Mutating a minibinder against a DUF2846 domain-containing protein from Cytophagales

The binder covers a surface of this DUF2846 domain-containing protein made mostly of loops, with a few strand residues alongside. Phenylalanines and leucines lie exposed there among positively charged lysines and arginines.

Target sequence: MKKGKLVFILLFLSIKQTLLLAQPEPQKSATIHLYQGKVFGLFSAKYRIYANGKLLCKLGRNSHCQIVLPAGQTTFTTKPPFLALTSQPALSLNLEAGKEYYLQGDAKFELFPPNGPLVLTEVVPNPNKLDQINHSKTERSLLTSVE

Starting binder, a helical protein of 70 residues: HFLFYFYYFRYRLPSVIEMLENNDDDEIKEMLIDDMFDMLDEDDEDVDEEIRLARQIIKEEFEEYLELNQ

In silico complex, binder last:
Amino acid sequence: MKKGKLVFILLFLSIKQTLLLAQPEPQKSATIHLYQGKVFGLFSAKYRIYANGKLLCKLGRNSHCQIVLPAGQTTFTTKPPFLALTSQPALSLNLEAGKEYYLQGDAKFELFPPNGPLVLTEVVPNPNKLDQINHSKTERSLLTSVE
Amino acid sequence: HFLFYFYYFRYRLPSVIEMLENNDDDEIKEMLIDDMFDMLDEDDEDVDEEIRLARQIIKEEFEEYLELNQ
């Protein structure tokens, strides 16, 4: 044996363990949780949510969407369905790397479409709010690869 | 029910059809079609069977329109 082979194997394992512990720093990104609560109505359509003009998801009632975005100055906007002409409210945040943000969308109650604008506000969720978000429907991210 | 058909005829399907016929931009048309199906296919646990039936009827009429006007 090959004591040299055993030492080499142990050294190789130690190097791999060191490399795993010395992982590169996380990318400069933040996590965004978009949420809209339950809304009364016979029909409801989804709002398109954008960050700096790039489509993130379509957000329906009683649903949420999780998006990872680069850190930095970010302006969120919403667009109503069916080309409805309404004000386009914006929420601007300076996203910090490694931080999670919860953005709640609220639209004025309307019995029938077209709905008013979806206004995004940053919230700090309590446990009850987190439970509501987690039990809501999951919307698929529409964000294409960011390079 | 009459109320659902009244609102269907008054506000949504004719309006979307008019927008589709007046737009040549394929991206805008695709957005309008997606919005219509997002509304008609909503998985809303609180919706009763009469509303689901009405949505299905409207959906089938819209699908027929799309097939005839491709």

All structures and outcomes here are computed rather than measured, so real binding may differ.

At the start, the binder's second helix supplies most of the interface. Its Asp35 and Asp38 form salt bridges with target Arg48 and Lys58, while Ile28, Leu32, Met36 and Met39 gather around target Phe82 and Leu83. In the following loop, Glu42 and Asp44 pair with target Arg61. Residues belong to the binder unless marked as the target's, and each design is made from and compared with the baseline, the best design so far.

Design 1. When Y7F/M39Q is introduced, the complex with the target is predicted to be weaker. Position 7 makes no steady contact with either ring. Met39 lies against target Phe43, Ser44 and Phe82, and glutamine keeps only the phenylalanines. A polar amide probably suits these aromatic neighbours less well than methionine does, although an indirect effect of Y7F cannot be excluded. The starting binder remains the baseline.

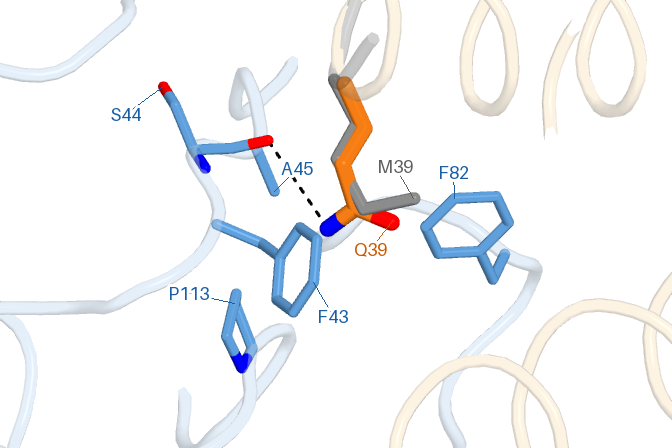
M39Q near target Phe43, Ser44 and Phe82, with the old side chain gray, the new one orange and target residues blue. Only one of the repeated predictions is pictured each time, with dashes for its possible hydrogen bonds; the discussion ignores those that don't recur across predictions.

Design 2. Should I28Q/D35A/I51V be adopted, the target is expected to be held far more weakly. No reliable placement emerges, so only the old contacts can guide us. Asp35 pairs with target Arg48 and hydrogen-bonds to the backbone of target Phe82, and alanine's methyl group can do neither. That is a likely cause, though Ile28, against target Leu83, also turns polar. The mutations are dropped.

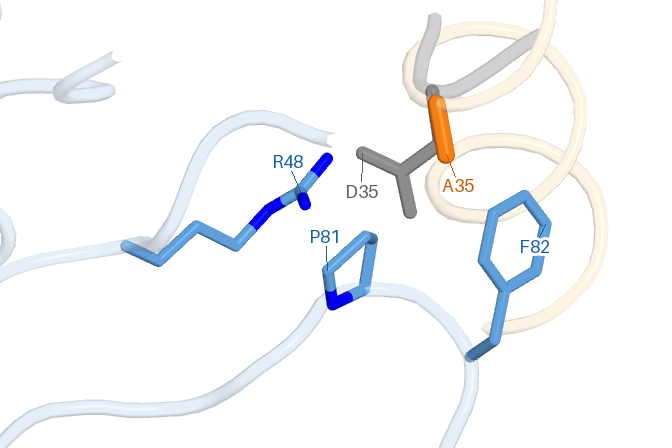
D35A beside target Arg48, Pro81 and Phe82.

Design 3. With M31Q/D35Y, the modelled association seems to deteriorate sharply, leaving the binder's position uncertain. Met31 normally rests on target Arg48 and Lys79, one helical turn from Asp35. Tyrosine at 35 removes the charge and adds a ring that may not fit, but both mutations alter partners of target Arg48 and their effects cannot be separated. Neither is kept.

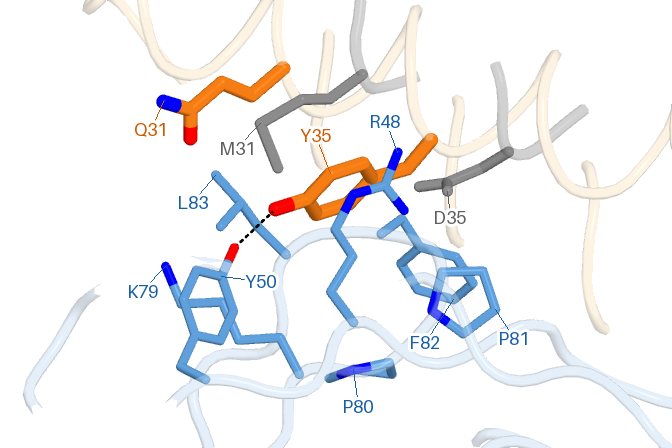
M31Q/D35Y with target Arg48, Lys79, Pro81 and Phe82.

Design 4. Introducing F9L/R12M/I28A into the binder raises its predicted affinity for the target. Met12, in the first helix, lies against target Phe82 as arginine did, but brings no positive charge to this basic surface. The smaller Ala28 still touches target Leu83, which Met19 now reaches too. Position 9 has no steady contact before or after. Less repulsion or a closer fit could explain the gain, and all three mutations enter the baseline.

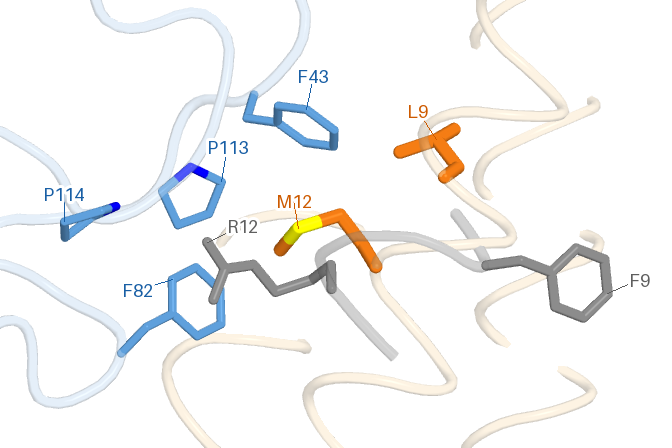
F9L/R12M with target Phe43, Phe82 and Pro113.

Design 5. A28E/M39K/D46G seems to diminish the computed affinity. Lys39 hydrogen-bonds to the backbone of target Leu42 and Ser44 but gives up methionine's packing against target Phe43 and Phe82. Glu28 puts a charge beside the nonpolar target Leu83, and loop position 46 stays out of contact. The new hydrogen bonds apparently do not repay these costs, and the baseline stands.

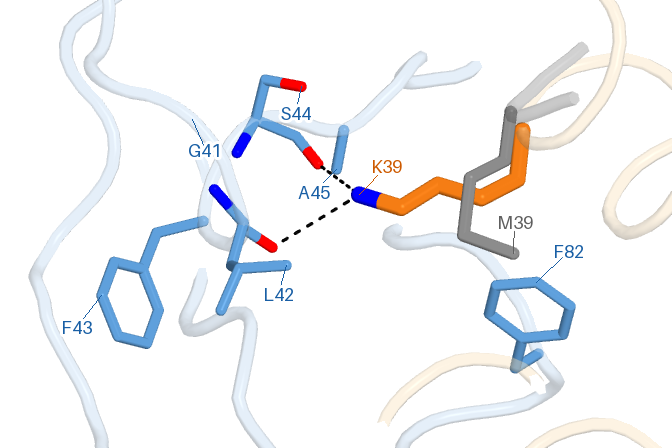
M39K among target Leu42, Phe43, Ser44 and Phe82.

Design 6. When L32Y/D35L/M39Y is introduced, the predicted complex is far weaker and has no dependable geometry. All three original side chains touch target Phe82. Leucine resembles aspartate in shape but cannot form its salt bridge to target Arg48, and the tyrosines may crowd the site. None is carried forward.

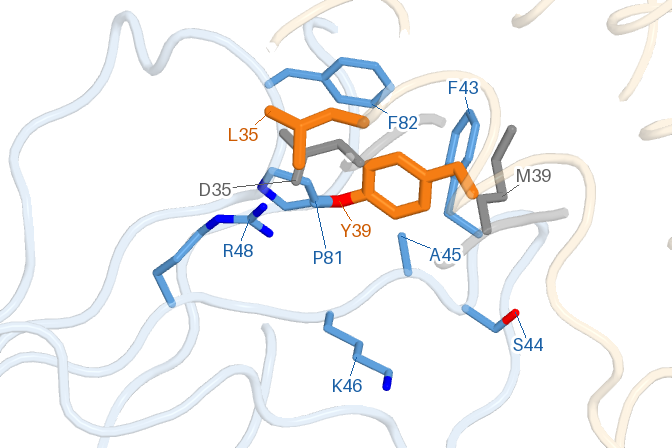
D35L/M39Y with target Phe43, Arg48 and Phe82.

Design 7. Should L20I/M31E be adopted, the target is predicted to be held about equally tightly. Glu31 stays against target Arg48 and forms a salt bridge with target Lys79, but the backbone hydrogen bond from position 31 disappears, as does Ala28's contact with target Leu83. Position 20 remains outside the interface. Exposed salt bridges often yield little because both charges must shed water, which may apply here. The baseline is unchanged.

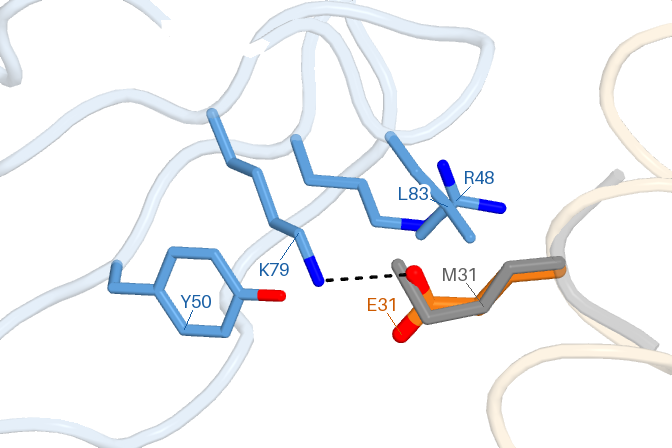
M31E beside target Arg48, Tyr50 and Lys79.

Design 8. With L9M/D34N/M39Q, the computed association seems to deteriorate greatly, and no trustworthy arrangement is found. Leu9 had no steady contact, and Asp34 only grazed target Arg48 and Lys58. Charges attract at a distance, however, so neutralizing Asp34 may add to the cost of putting glutamine among the aromatic neighbours of position 39. The set is discarded.

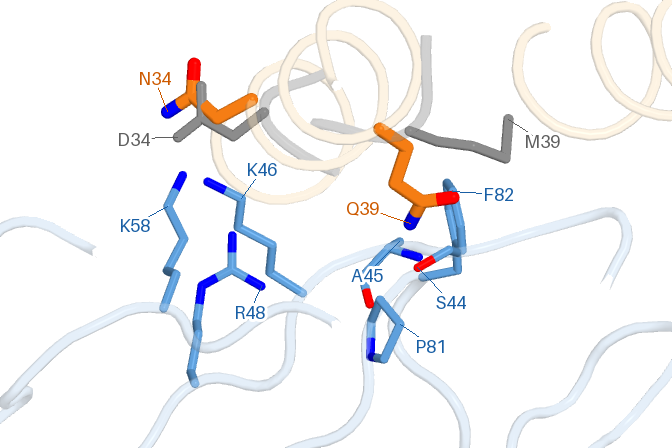
D34N/M39Q laid onto the earlier design's pose, with target Arg48, Lys58 and Phe82.

Design 9. Introducing A28F/D38L/D43E greatly lowers the expected affinity, and the binder cannot be placed with confidence. Asp38 lay against target Lys46 and paired with target Lys58, a charged setting ill suited to leucine. Phenylalanine at 28 may also be too large beside target Leu83. D43E, at the fringe near target Lys137, preserves its charge and looks milder. The baseline stays.

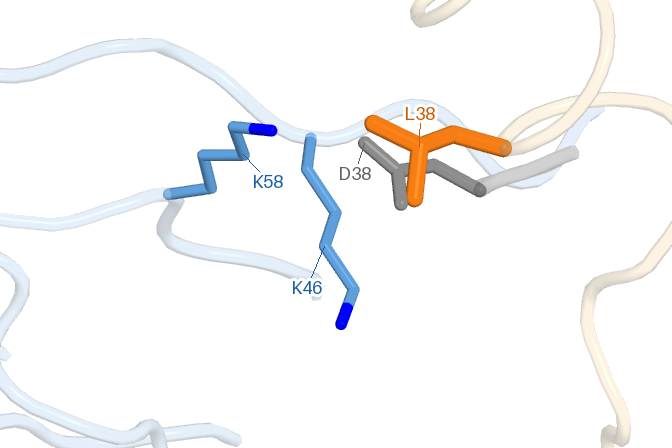
D38L with target Lys46 and Lys58.

Design 10. Y5L/M12F/M31Y seems to leave predicted affinity intact. Phe12 keeps the contact with target Phe82 and adds target Pro113. Against that, Leu5 loses tyrosine's contact with target Leu42, and Tyr31 retains only the packing against target Arg48. Gains and losses may cancel, and positions 12 and 31 appear to have room for a ring. These mutations are not retained.

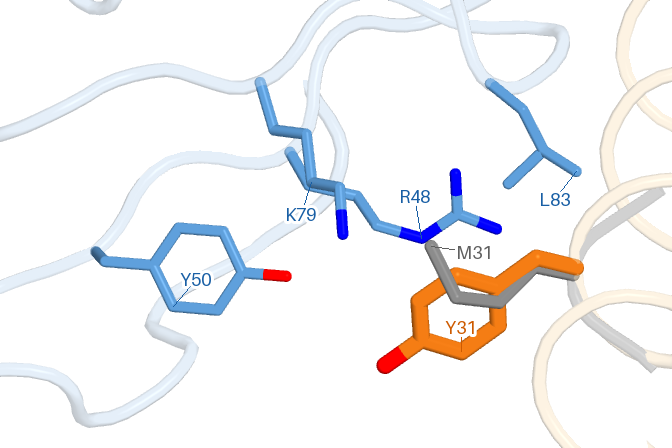
M31Y near target Arg48, Tyr50 and Lys79.

Design 11. When L9Y/D43E is introduced, the modelled complex is about as tight as before. Tyr9 reaches target Phe43, and the backbone of Glu43 hydrogen-bonds to target Lys137, yet these new contacts bring no evident benefit. The tolerance of D43E here suggests that the trouble in design 9 lay with its companions. Design 4 remains the baseline.

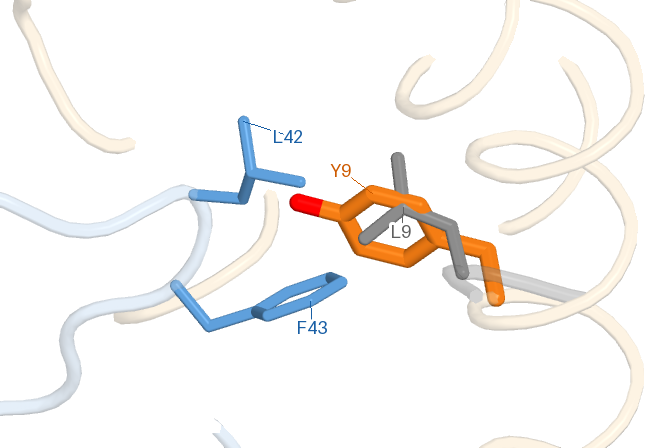
L9Y beside target Leu42 and Phe43.

Design 12. Should M31E/V47F/R55Q be adopted, the target is expected to be held more tightly. Phe47 in the loop reaches target Phe43, where valine made no steady contact. Gln55 in the third helix meets the same ring and removes a positive charge close to target Arg61. Glu31 again pairs with target Lys79, while Tyr8 and Glu42 gain hydrogen bonds to the backbone of target Leu111 and Ser44, respectively. Since M31E brought no gain in design 7, the other mutations are the likelier contributors. All three join the baseline.

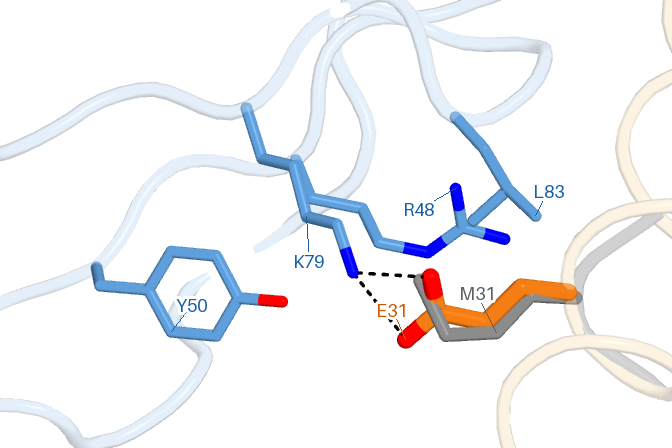
M31E with target Arg48, Lys79 and Leu83.

Design 13. With M12I/D34Y/D35Y, the predicted association seems to deteriorate severely, with no credible bound arrangement. Adjacent acids near target Arg48 become bulky neutral rings, and a branched isoleucine replaces Met12 beside target Phe82. Alanine, leucine and tyrosine at 35 have all accompanied large losses, which points to a need for aspartate, although none was tested alone. The baseline is unaltered.

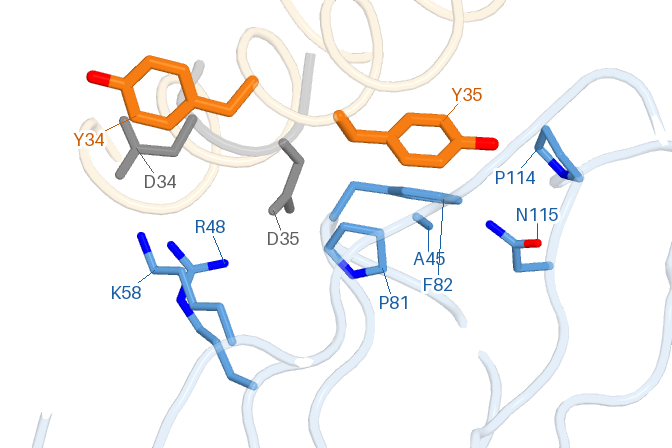
D34Y/D35Y near target Arg48, Lys58 and Phe82.

Design 14. Introducing S15Y/N23T raises the binder's computed affinity. Ser15 in the first helix had no steady partner, whereas tyrosine extends to target Phe112 and Pro113, both good surfaces for an aromatic ring. Met39 also gains target Pro114, while Met36 leaves target Phe82. Loop position 23 only brushes target Leu83 in either form, so Tyr15 is the more plausible source of the gain. Both mutations pass into the baseline.

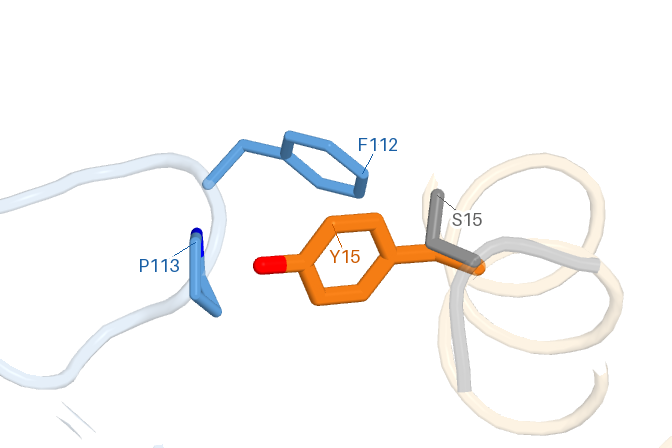
S15Y with target Phe112 and Pro113.

Design 15. E31Q/E45R/F47P seems to diminish modelled affinity greatly. Gln31 reduces the salt bridge with target Lys79 to a hydrogen bond. Arg45 bonds to the backbone of target Leu42, but forfeits glutamate's pairing with target Lys38 and sits near the like charge of target Arg61. Pro47 loses the packing against target Phe43. Poorer charge matching and lost nonpolar contact probably combine, and the set is dropped.

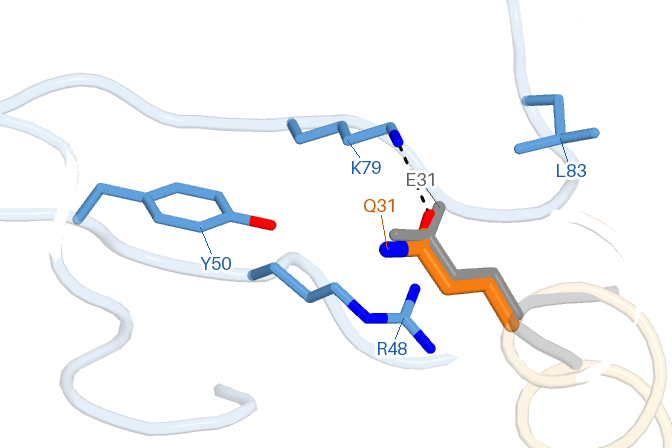
E31Q beside target Arg48 and Lys79.

Design 16. When L9F/D44N is introduced, the complex is predicted to be far weaker. Leu9 touches target Phe43 in this baseline, and phenylalanine does too. Asn44, nearly the same shape as aspartate, loses the salt bridge to target Arg61, which Glu45 takes up. Tyr8 and Met39 lose their packing against target Leu42 and Phe43, respectively, and Glu42 its bond to the backbone of target Ser44. Either the missing charge or the larger ring could unsettle this region. Neither mutation is kept.

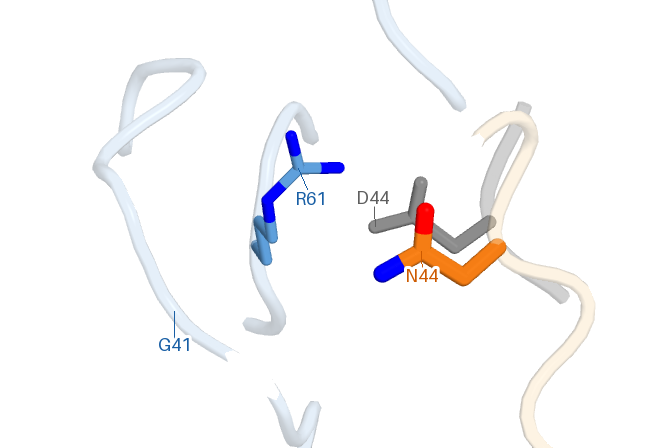
D44N with target Gly41 and Arg61.

Design 17. Should Y15L/E31R be adopted, the target is expected to be held more weakly. Leu15 does not maintain the contacts with target Phe112 and Pro113, suggesting that this position needs reach as well as nonpolar character. Arg31 preserves the contacts with target Arg48 but faces target Lys79 with a like charge. Both changes could contribute, and the baseline stands.

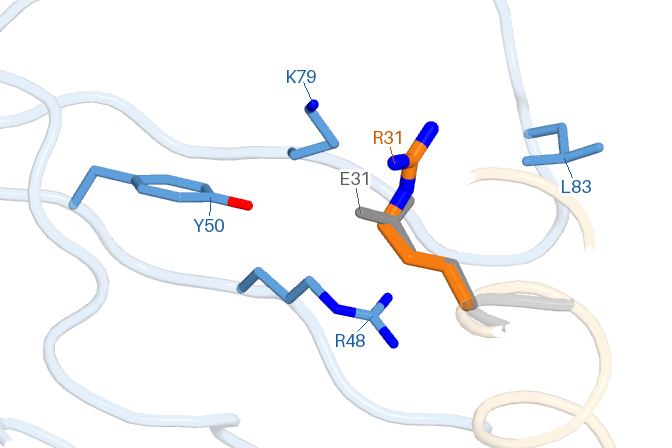
E31R near target Arg48, Tyr50 and Lys79.

Design 18. With L32R/E42K, the computed association seems to deteriorate sharply. Arg32 still lies against target Phe82 and bonds to its backbone, but loses target Leu83. Lys42 gives up glutamate's hydrogen bonds to target Ser44 and its salt bridge with target Arg61. Tyr5, Tyr8 and Met12 lose packing as well, so the added positive charge may shift the binder more broadly. The pair is discarded.

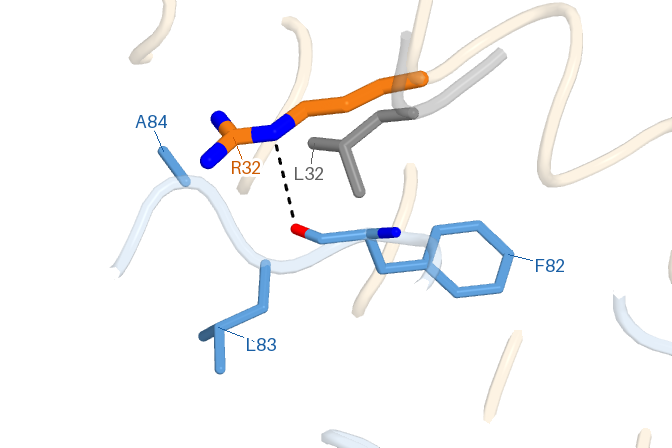
L32R beside target Phe82, Leu83 and Ala84.

Design 19. Introducing E42L/E45R/Q55N greatly lowers predicted affinity. Leucine at binder position 42 makes no steady contact, just as lysine made none, which suggests that losing glutamate matters even without charge reversal. Arg45 again trades the salt bridge with target Lys38 for a bond to the backbone of target Leu42. The shorter Asn55 no longer reaches target Phe43, and Tyr5 and Tyr8 also lose contacts. None of these mutations is retained.

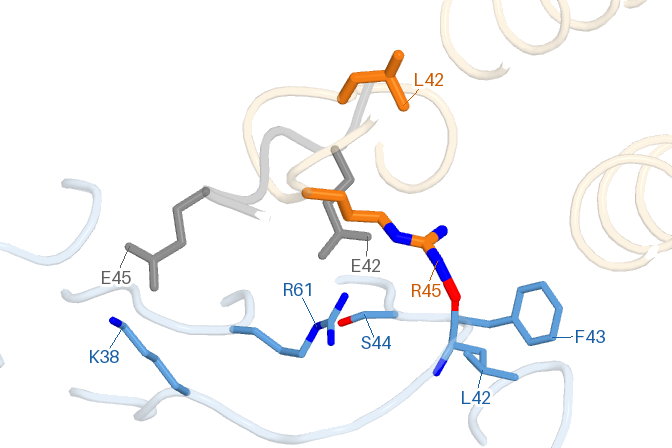
E42L/E45R with target Lys38, Leu42, Ser44 and Arg61.

The best binder overall is design 14, which carries F9L/R12M/S15Y/N23T/I28A/M31E/V47F/R55Q. It is predicted to bind far better than the starting binder, and its interface is modelled with confidence.

Final sequence: HFLFYFYYLRYMLPYVIEMLENTDDDEAKEELIDDMFDMLDEDDEDFDEEIRLAQQIIKEEFEEYLELNQ

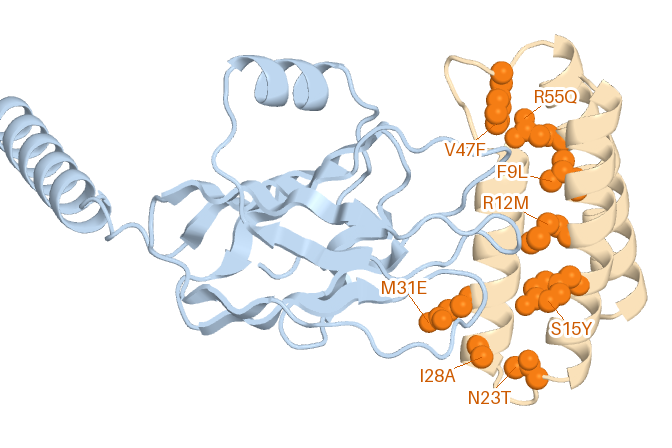
The whole final complex, with the target pale blue, the binder pale orange and side chains that differ from the start as orange spheres.

For this target, the predictions favor acidic side chains facing its lysines and arginines, together with nonpolar cover for its exposed rings. Because mutations always came in groups, the preferences of individual positions are inferences. The best supported is Asp35, which engages both target Arg48 and the backbone of target Phe82. Along the same helix, Asp38 pairs with target Lys58, while position 31 is more permissive, accepting methionine, tyrosine or glutamate. In the loop, the predictions favor Glu42 and Asp44 toward target Arg61, and Glu45 toward target Lys38.

Around target Phe82 and Leu83, the favored side chains are nonpolar: Leu32, Met39, methionine or phenylalanine at 12, and a small alanine at 28. Tyr15 extends the interface to target Phe112 and Pro113, while Phe47 and the neutral Gln55 join Tyr5, Tyr8 and Leu9 around target Phe43.

The predictions argue against removing the acids at 35, 38, 42, 44 and 45, placing positive charges at 31, 32, 42 or 45, putting glutamine or lysine at 39, and shortening the side chains that reach the target's aromatic loops.